# Substitutions in a nanobody against a bacterial DUF433 domain-containing protein

The starting design was a 125-residue nanobody (VHH) modelled against a bacterial DUF433 domain-containing protein, with all three binding loops (CDRs) resting on a largely helical surface. All structures and outcomes described here were computed, not measured.

Target sequence: MTQAAIKTLHPHIDARADYCGGHPIITGTKFPVHSVVNYVLRQGLSPEELVKEFSHLTLAQVYDALSYYYDHKEEIDRELDESTEDKLRAAKHI

Starting nanobody: DVQLVESGGGLVQPGGSLRLSCAASGFILRVFDMGWFRQAPGKEREFIGAIDGEFGIPYYADSEQGRFTISRDNSKNTLYLQMNSLRPEDTAVYYCAKEEGGFGDIRKVESYGYWGQGTLVTVSS

In silico complex, binder last:
């Protein structure tokens, strides 16, 4: 059975559970939505600064990822918390 | 263009402290994984520590934990290495490095594509 990606609200986000590890990403990239959220909303980079540093991204993709975040806030916040905990464990090599 | 310029090296007595700086230009420093390495004469570059760009979490070589501290000042686009309790064995050229590609092990030399010129630290009585 062919599953079509139906993206009615977030055309630049791929959030399929069986694709790219199940985390929402920017379509055609490995860039997670939670990373956009972390850079822009938590670290304070502008979307323009983010695409300058990651030139394979577009502003449309970045803004769509932010829109997706506000539609799925609890999911993405949980992903950020888990990623932070994983990095803290690796930094302590525990 | 990406440039990294280390400074703060010099001669220091055993037990002393130094703070090394790495001024970055051509990119926003806090976005990328940044590392500190050193190279003593006749040896390969040795990982000292790194700071994760996305979350700002520092990583240290097991042998150096407790003596060295990595930090950054985002307003100055600058990475720091605070070195305390220095020993003659710490004598080396110290390098800062910027990741390339974002997919490598933060502890590995191969994960870094851009390097500074180095700053010499000599620990001698």
């Amino acid at each position: 059975m062919t599953q079509a990606a139906i993206k009615t609200l977030h055309p630049h986000i791929d959030a399929r559970a069986d694709y790219c590890g199940g985390h929402p990403i920017i379509t055609g990239t490995k860039f997670p939505v939670h990373s956009v959220v972390n850079y822009v909303l938590r670290q304070g980079l502008s979307p323009e600064e983010l695409v300058k540093e990651f030139s394979h991204l577009t502003l449309a993709q970045v803004y769509d990822a932010l829109s997706y975040y506000y539609d799925h806030k609890e999911e993405i916040d949980r992903e950020l918390d888990e990623s932070t905990e994983d990095k803290l464990r690796a930094a302590k090599h525990i | 263009d990406v440039q990294l310029v280390e400074s703060g090296g010099g001669l220091v007595q055993p037990g002393g402290s130094l703070r090394l700086s790495c001024a970055a230009s051509g990119f926003i420093l806090r976005v990328f994984d940044m590392g500190w390495f050193r190279q003593a004469p006749g040896k390969e570059r040795e990982f000292i520590g790194a700071i994760d760009g996305e979350f700002g979490i520092p990583y240290y070589a097991d042998s150096e934990q407790g003596r060295f501290t990595i930090s950054r000042d985002n307003s100055k686009n600058t990475l720091y290495l605070q070195m305390n309790s220095l020993r003659p064995e710490d004598t080396a050229v110290y390098y800062c490095a910027k990741e390339e590609g974002g997919f490598g092990d933060i502890r590995k030399v191969e994960s870094y594509g851009y390097w500074g010129q180095g700053t010499l630290v000599t620990v001698s009585s």

Residues are numbered sequentially along each chain, not by an antibody scheme. CDR1 lay against target Tyr39, Gln43, Leu45, Glu49, Glu53 and Phe54. CDR2 hydrogen-bonded to target Ser35, Asn38 and Gln43 and gathered around target Lys87. From CDR3, Phe103 reached target Lys30. Each mutant was made from the best design so far and compared with it.

## 1. Y59P

Binder Tyr59 in CDR2 hydrogen-bonded to the backbone of target Lys87 and rested on Ala90 and Ala91. With proline there, computed binding went down. No reliable pose emerged, although losing the ring and its hydroxyl was a plausible cause.

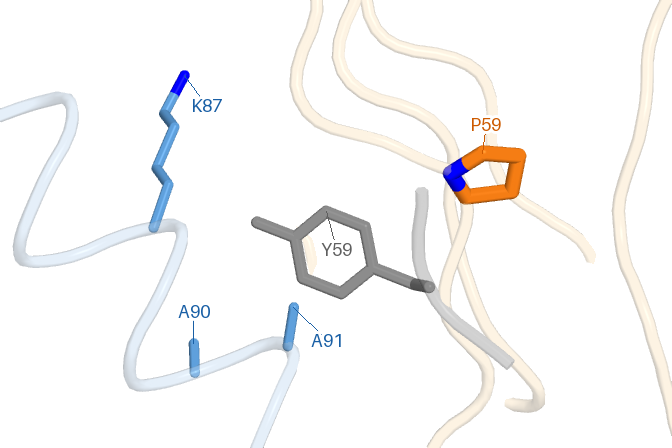
Y59P is shown with the old side chain in gray, the new one in orange, and target Lys87, Ala90 and Ala91 in blue. Throughout, dashed lines are the polar contacts of just the one model drawn; the text goes by what most predictions agree on, which may be fewer bonds.

## 2. V31E

In CDR1, Val31 sat among target Tyr39, Leu45, Glu53 and Phe54, its backbone hydrogen-bonded to Tyr39. Glutamate sent computed binding sharply down. The mutant could not be placed with confidence, but a carboxylate would probably suit neither this largely nonpolar patch nor the neighboring acid.

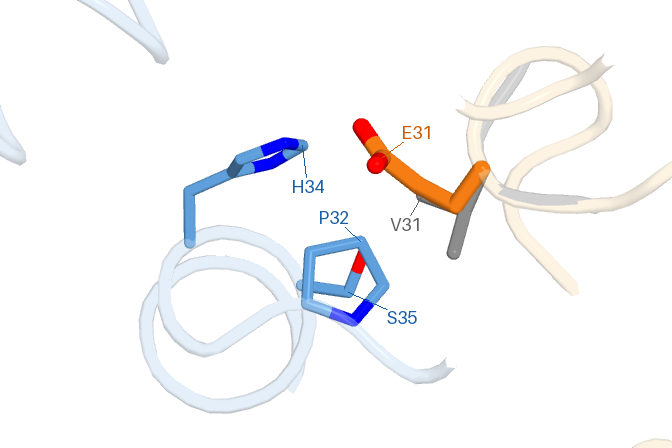
V31E is shown with target Pro32, His34 and Ser35, the old binder superimposed on the new pose.

## 3. R30D

Binder Arg30 in CDR1 hydrogen-bonded to the backbone of target Gln43 and touched Leu45. Computed binding went down with aspartate. The pose was uncertain, though a short acidic side chain would not be expected to reproduce arginine's reach or hydrogen-bond donation.

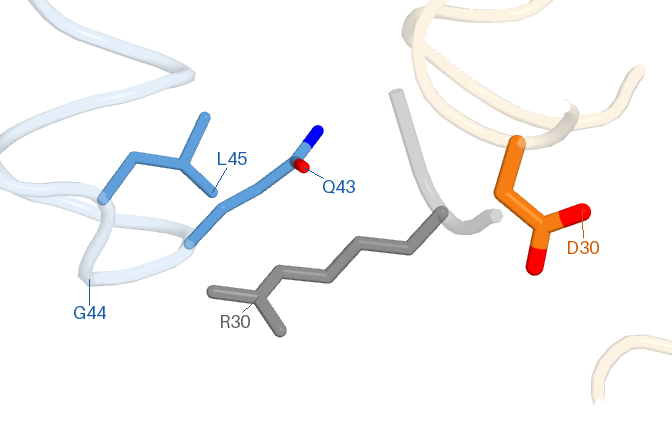
R30D is shown beside target Gln43, Gly44 and Leu45.

## 4. R30S and E54D

This mutant replaced binder Arg30, next to target Gln43 and Leu45, and shortened binder Glu54 in CDR2. The glutamate had hydrogen-bonded to target Ser35 and touched Tyr39, while its backbone bonded to Asn38 and Gln43. Computed binding fell steeply, and no dependable pose remained. Shorter side chains may have missed their partners, but the two effects could not be separated.

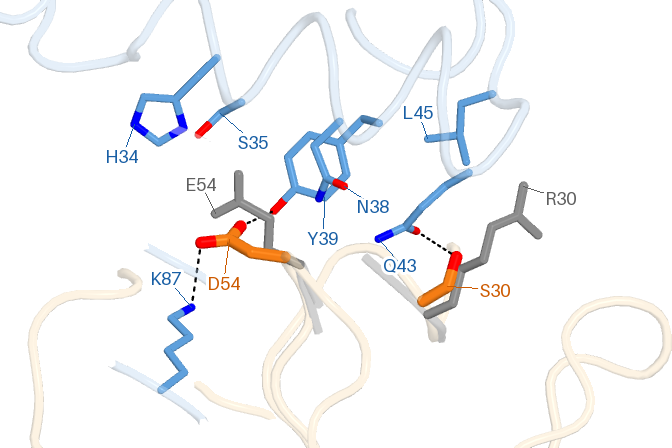
E54D and R30S are shown with target His34, Ser35, Asn38, Tyr39, Gln43, Leu45 and Lys87.

## 5. F55H

Phe55 in CDR2 lay against target Asn38, Leu80, Ser83 and Lys87. Histidine left computed binding about level, and the starting design was retained.

His55 hydrogen-bonded to target Thr84 and still touched Lys87, which gained a salt bridge to binder Glu54. Binder Phe103 added target Phe31 and Pro32, while binder Ile28 and Arg30 lost target Glu49 and Leu45, respectively. The new contacts may have offset the lost packing.

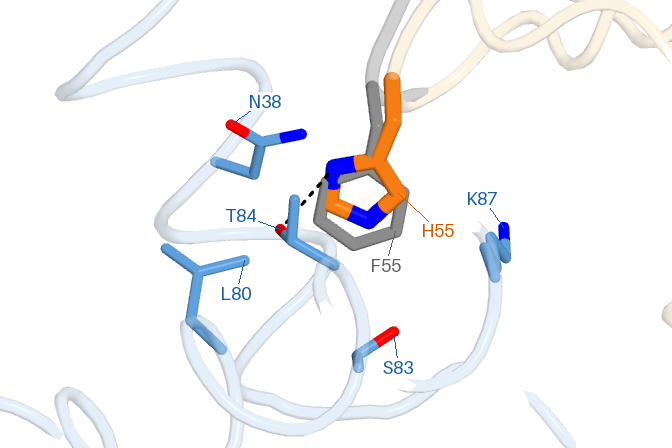
F55H is shown among target Asn38, Leu80, Ser83, Thr84 and Lys87.

## 6. I28L

Ile28 in CDR1 touched target Glu49 and Glu53 and made a backbone hydrogen bond to the latter. Computed binding went up with leucine, making this the best design so far.

Leu28 kept both interactions with Glu53 but left Glu49. Elsewhere, binder Tyr59 gained packing against target Lys87 and binder Phe103 against target Phe31 and Pro32, while binder Arg30 lost target Leu45. The local contacts did not explain the gain, though moving the side-chain branch may have let the nanobody settle better.

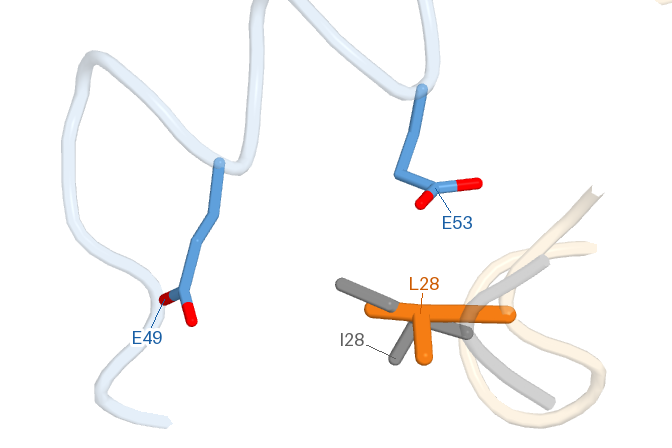
I28L is shown beside target Glu49 and Glu53.

## 7. D52T

Asp52 in CDR2 formed a salt bridge with target Lys87. When it became threonine, computed binding went far down.

Thr52 had no lasting contact with the target. Binder Tyr59 also lost its packing on Lys87, binder Phe103 lost target Phe31, and binder Arg30 traded its bond to target Gln43 for contact with Leu45. Leaving Lys87 without a partner at this position probably loosened the interface.

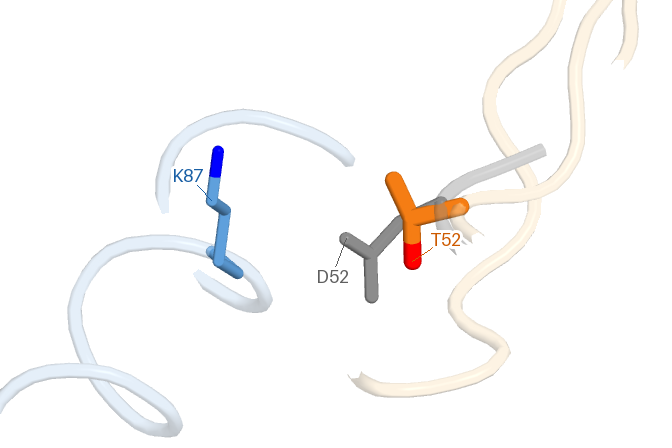
D52T is shown with target Lys87.

## 8. I57V

Ile57 in CDR2 rested on target Lys87 and Leu88. Trimming it to valine brought computed binding down. Val57 touched Leu88 and Ala91 but no longer Lys87, and binder Glu54 gained a hydrogen bond to target Asn38. Isoleucine's extra carbon may have mattered for covering the nonpolar stem of the lysine.

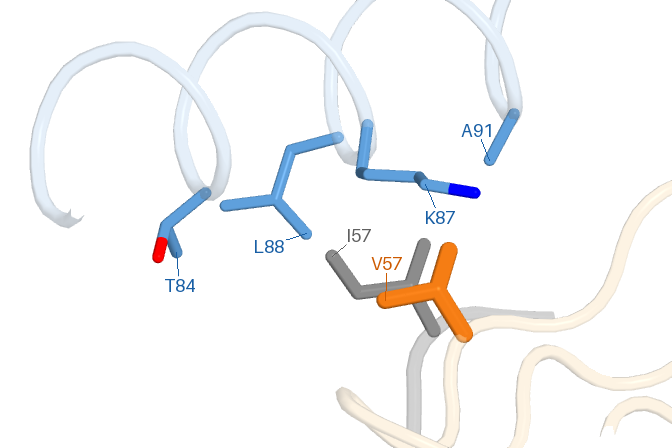
I57V is shown with target Thr84, Lys87, Leu88 and Ala91.

## 9. F32R

In the best design so far, Phe32 in CDR1 contacted target Glu53 and Phe54. Arginine lowered computed binding. It stayed against Phe54 and hydrogen-bonded to the backbone of Glu53 without forming a salt bridge, while binder Arg30 lost its bond to target Gln43. A compact ring probably fitted here better than a long, flexible cation.

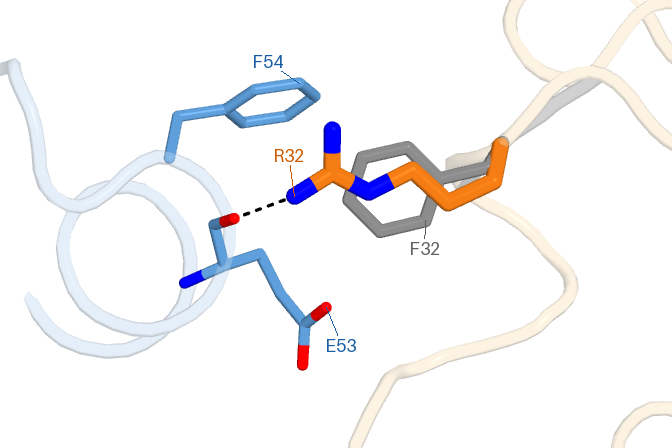
F32R is shown beside target Glu53 and Phe54.

## 10. V31F and R107M

Binder Val31 touched target Tyr39, Glu53 and Phe54, and Arg107 in CDR3 touched target Ile94. With both replaced, computed binding went down.

The new phenylalanine kept valine's contacts and added target Leu45, whereas Met107 found no stable partner. Binder Phe32 lost target Glu53, and binder Glu54 gained a hydrogen bond to target Asn38. Crowding in CDR1, the lost CDR3 contact, or both could have been responsible.

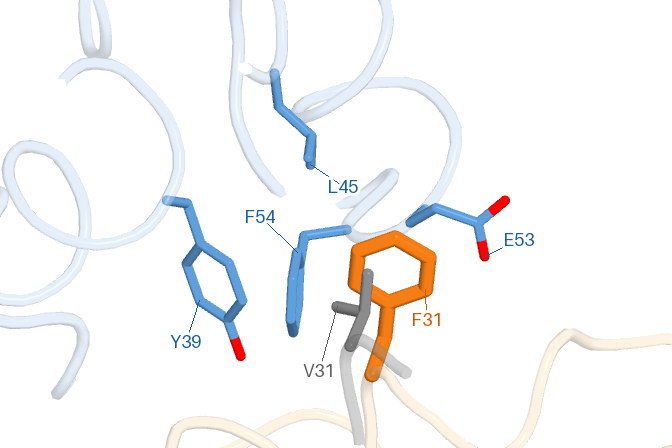
V31F is shown among target Tyr39, Leu45, Glu53 and Phe54.

## 11. F103W

Phe103 in CDR3 lay across target loop residues Lys30, Phe31 and Pro32. Computed binding dropped with tryptophan. Of those contacts only Lys30 remained, and binder Arg30 lost its bond to target Gln43. The larger ring apparently could not sit as closely against the loop.

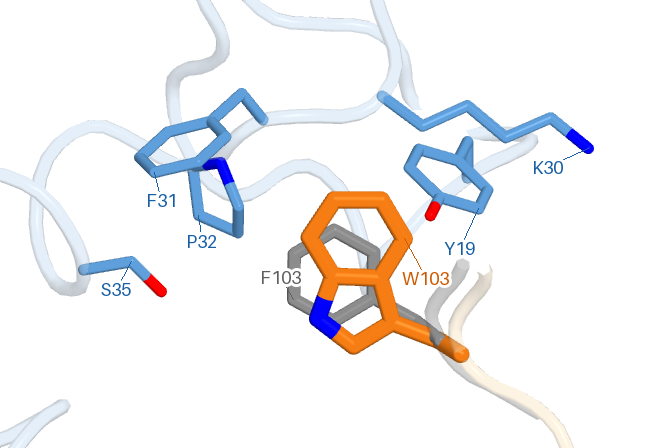
F103W is shown with target Tyr19, Lys30, Phe31, Pro32 and Ser35.

## 12. I57M

Methionine replaced binder Ile57, which had bridged target Lys87 and Leu88. The substitution took computed binding down. Met57 touched only Leu88. Like valine, it had lost Lys87, suggesting that isoleucine's shape mattered beyond its hydrophobicity.

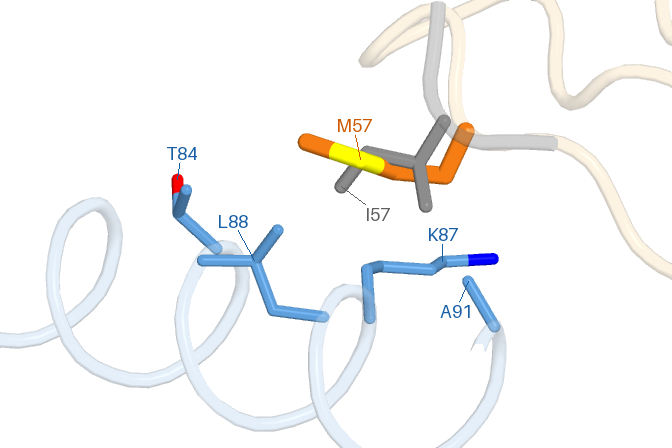
I57M is shown with target Thr84, Lys87, Leu88 and Ala91.

## 13. L28N and F32R

Two CDR1 residues changed together: Leu28, which touched target Glu53, and Phe32, which touched target Glu53 and Phe54. Computed binding went down.

Asn28 preserved leucine's packing and backbone hydrogen bond. Arg32 again touched Phe54 and bonded to the Glu53 backbone, and binder Arg30 again lost its bond to target Gln43. Because F32R alone had caused a similar decline, the effect of asparagine remained unclear.

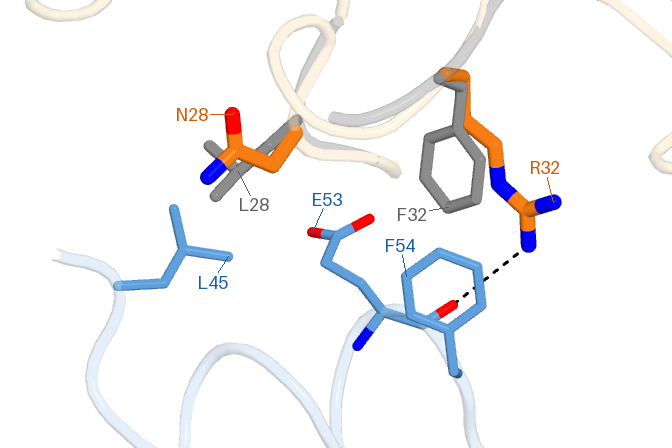
F32R and L28N are shown beside target Leu45, Glu53 and Phe54.

## 14. R30L

Binder Arg30, hydrogen-bonded to target Gln43, became leucine. A large drop in computed binding followed.

Leu30 nestled against target Tyr39, Gln43 and Leu45, and binder Leu28 gained target Leu45 and Glu49. However, binder Val31 lost its packing on Tyr39, and binder Phe32 lost target Glu53 and Phe54. The leucine seemed to shift CDR1, gaining contacts at the expense of more useful ones.

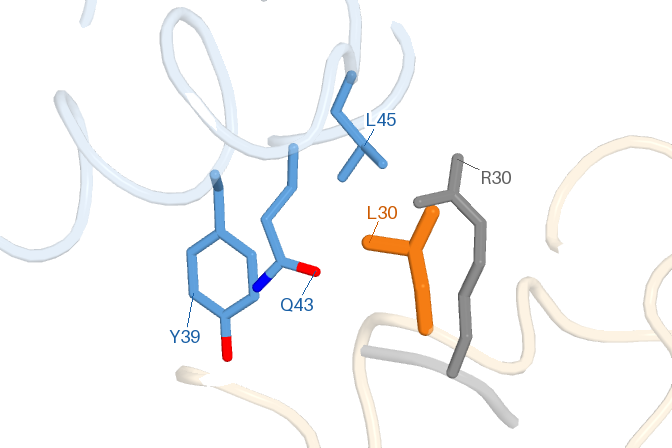
R30L is shown with target Tyr39, Gln43 and Leu45.

## 15. F103L

Leucine replaced binder Phe103, the ring covering target Lys30, Phe31 and Pro32. Computed binding declined. Leu103 made no persistent contact, binder Arg30 lost its bond to target Gln43, and binder Tyr59 lost its packing on target Lys87. Together with the tryptophan result, this suggested a site matched to a phenyl ring.

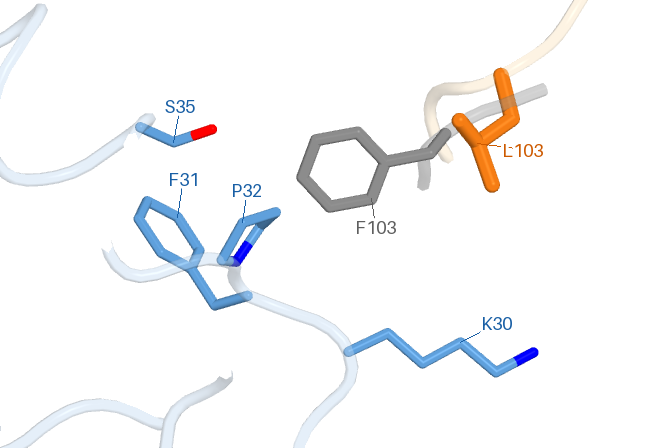
F103L is shown with target Lys30, Phe31, Pro32 and Ser35.

## 16. F32H and P58W

Binder Phe32 lay against target Glu53 and Phe54, while Pro58 in CDR2 only grazed target Ala91. The pair of substitutions moved computed binding up, and both were carried forward.

His32 kept the ring's contacts and added a hydrogen bond to Glu53, whereas Trp58 remained marginal at Ala91. Binder Phe103 gained target Ser35, and binder Tyr59 lost its packing on target Lys87. A ring that also hydrogen-bonds offered a plausible explanation, but neither substitution was tested alone.

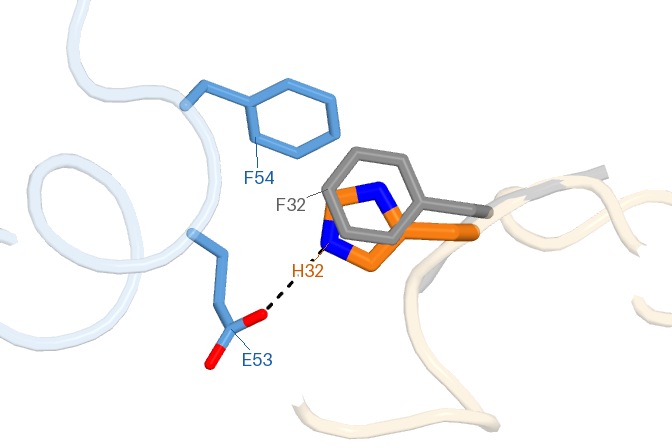
F32H is shown beside target Glu53 and Phe54.

## 17. D52Y

Tyrosine replaced binder Asp52, the salt-bridge partner of target Lys87. Computed binding was essentially unchanged, so aspartate stayed.

Tyr52 leaned on Lys87, and binder Tyr59 lost its hydrogen bond to that residue's backbone. Aromatic packing apparently could stand in for the charge pair, whereas threonine had supplied neither.

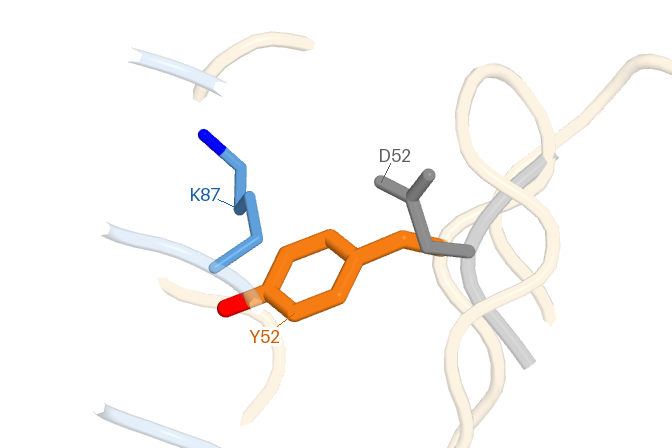
D52Y is shown with target Lys87.

## 18. G102P

Gly102 in CDR3 made only glancing contact with target Lys30. With proline, computed binding went up, and the substitution was kept.

Pro102 reached target Phe54 and His56, and binder Phe55 gained contact with target Ser83. The proline ring probably supplied useful packing surface and may also have stiffened the loop.

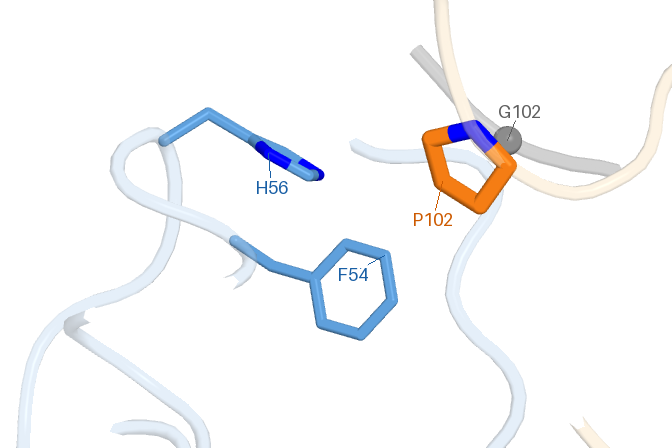
G102P is shown beside target Phe54 and His56.

## The final design

Mutant 18 was the best design overall, carrying I28L, F32H, P58W and G102P. Its computed binding was far above that of the start, and its interface was predicted with confidence.

Final nanobody: DVQLVESGGGLVQPGGSLRLSCAASGFLLRVHDMGWFRQAPGKEREFIGAIDGEFGIWYYADSEQGRFTISRDNSKNTLYLQMNSLRPEDTAVYYCAKEEGPFGDIRKVESYGYWGQGTLVTVSS

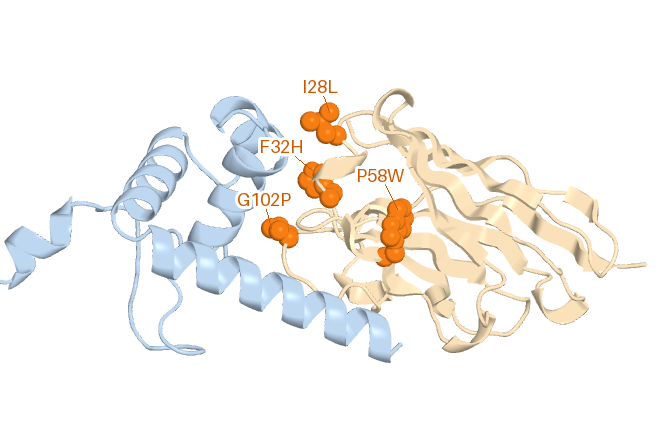
The whole final complex is shown with the target in pale blue, the binder in pale orange, and side chains that differ from the start as orange spheres.

## What this target wants from a binder

Around target Lys87, the predictions favored contact from several sides by CDR2: aspartate or tyrosine at binder position 52, phenylalanine or histidine at 55, isoleucine at 57 and tyrosine at 59. Binder Gly53 and Glu54 supplied hydrogen bonds to target Ser35, Asn38 and Gln43, although neither was varied alone.

Around target Tyr39, Glu53 and Phe54, they favored leucine at binder position 28, a small nonpolar valine at 31 and a compact ring at 32, with histidine scoring best when accompanied by Trp58. Arginine remained preferred at 30, although it was not among the final interface contacts. In CDR3, they favored Pro102 against target Phe54 and His56, and Phe103 against the target loop from Lys30 to Pro32.

The predictions disfavored acids at binder positions 30 and 31, leucine at 30, arginine at 32, threonine at 52 and proline at 59. Even conservative hydrophobic substitutions at 57 and 103 lowered computed binding, suggesting that those sites need a particular shape as well as a nonpolar side chain.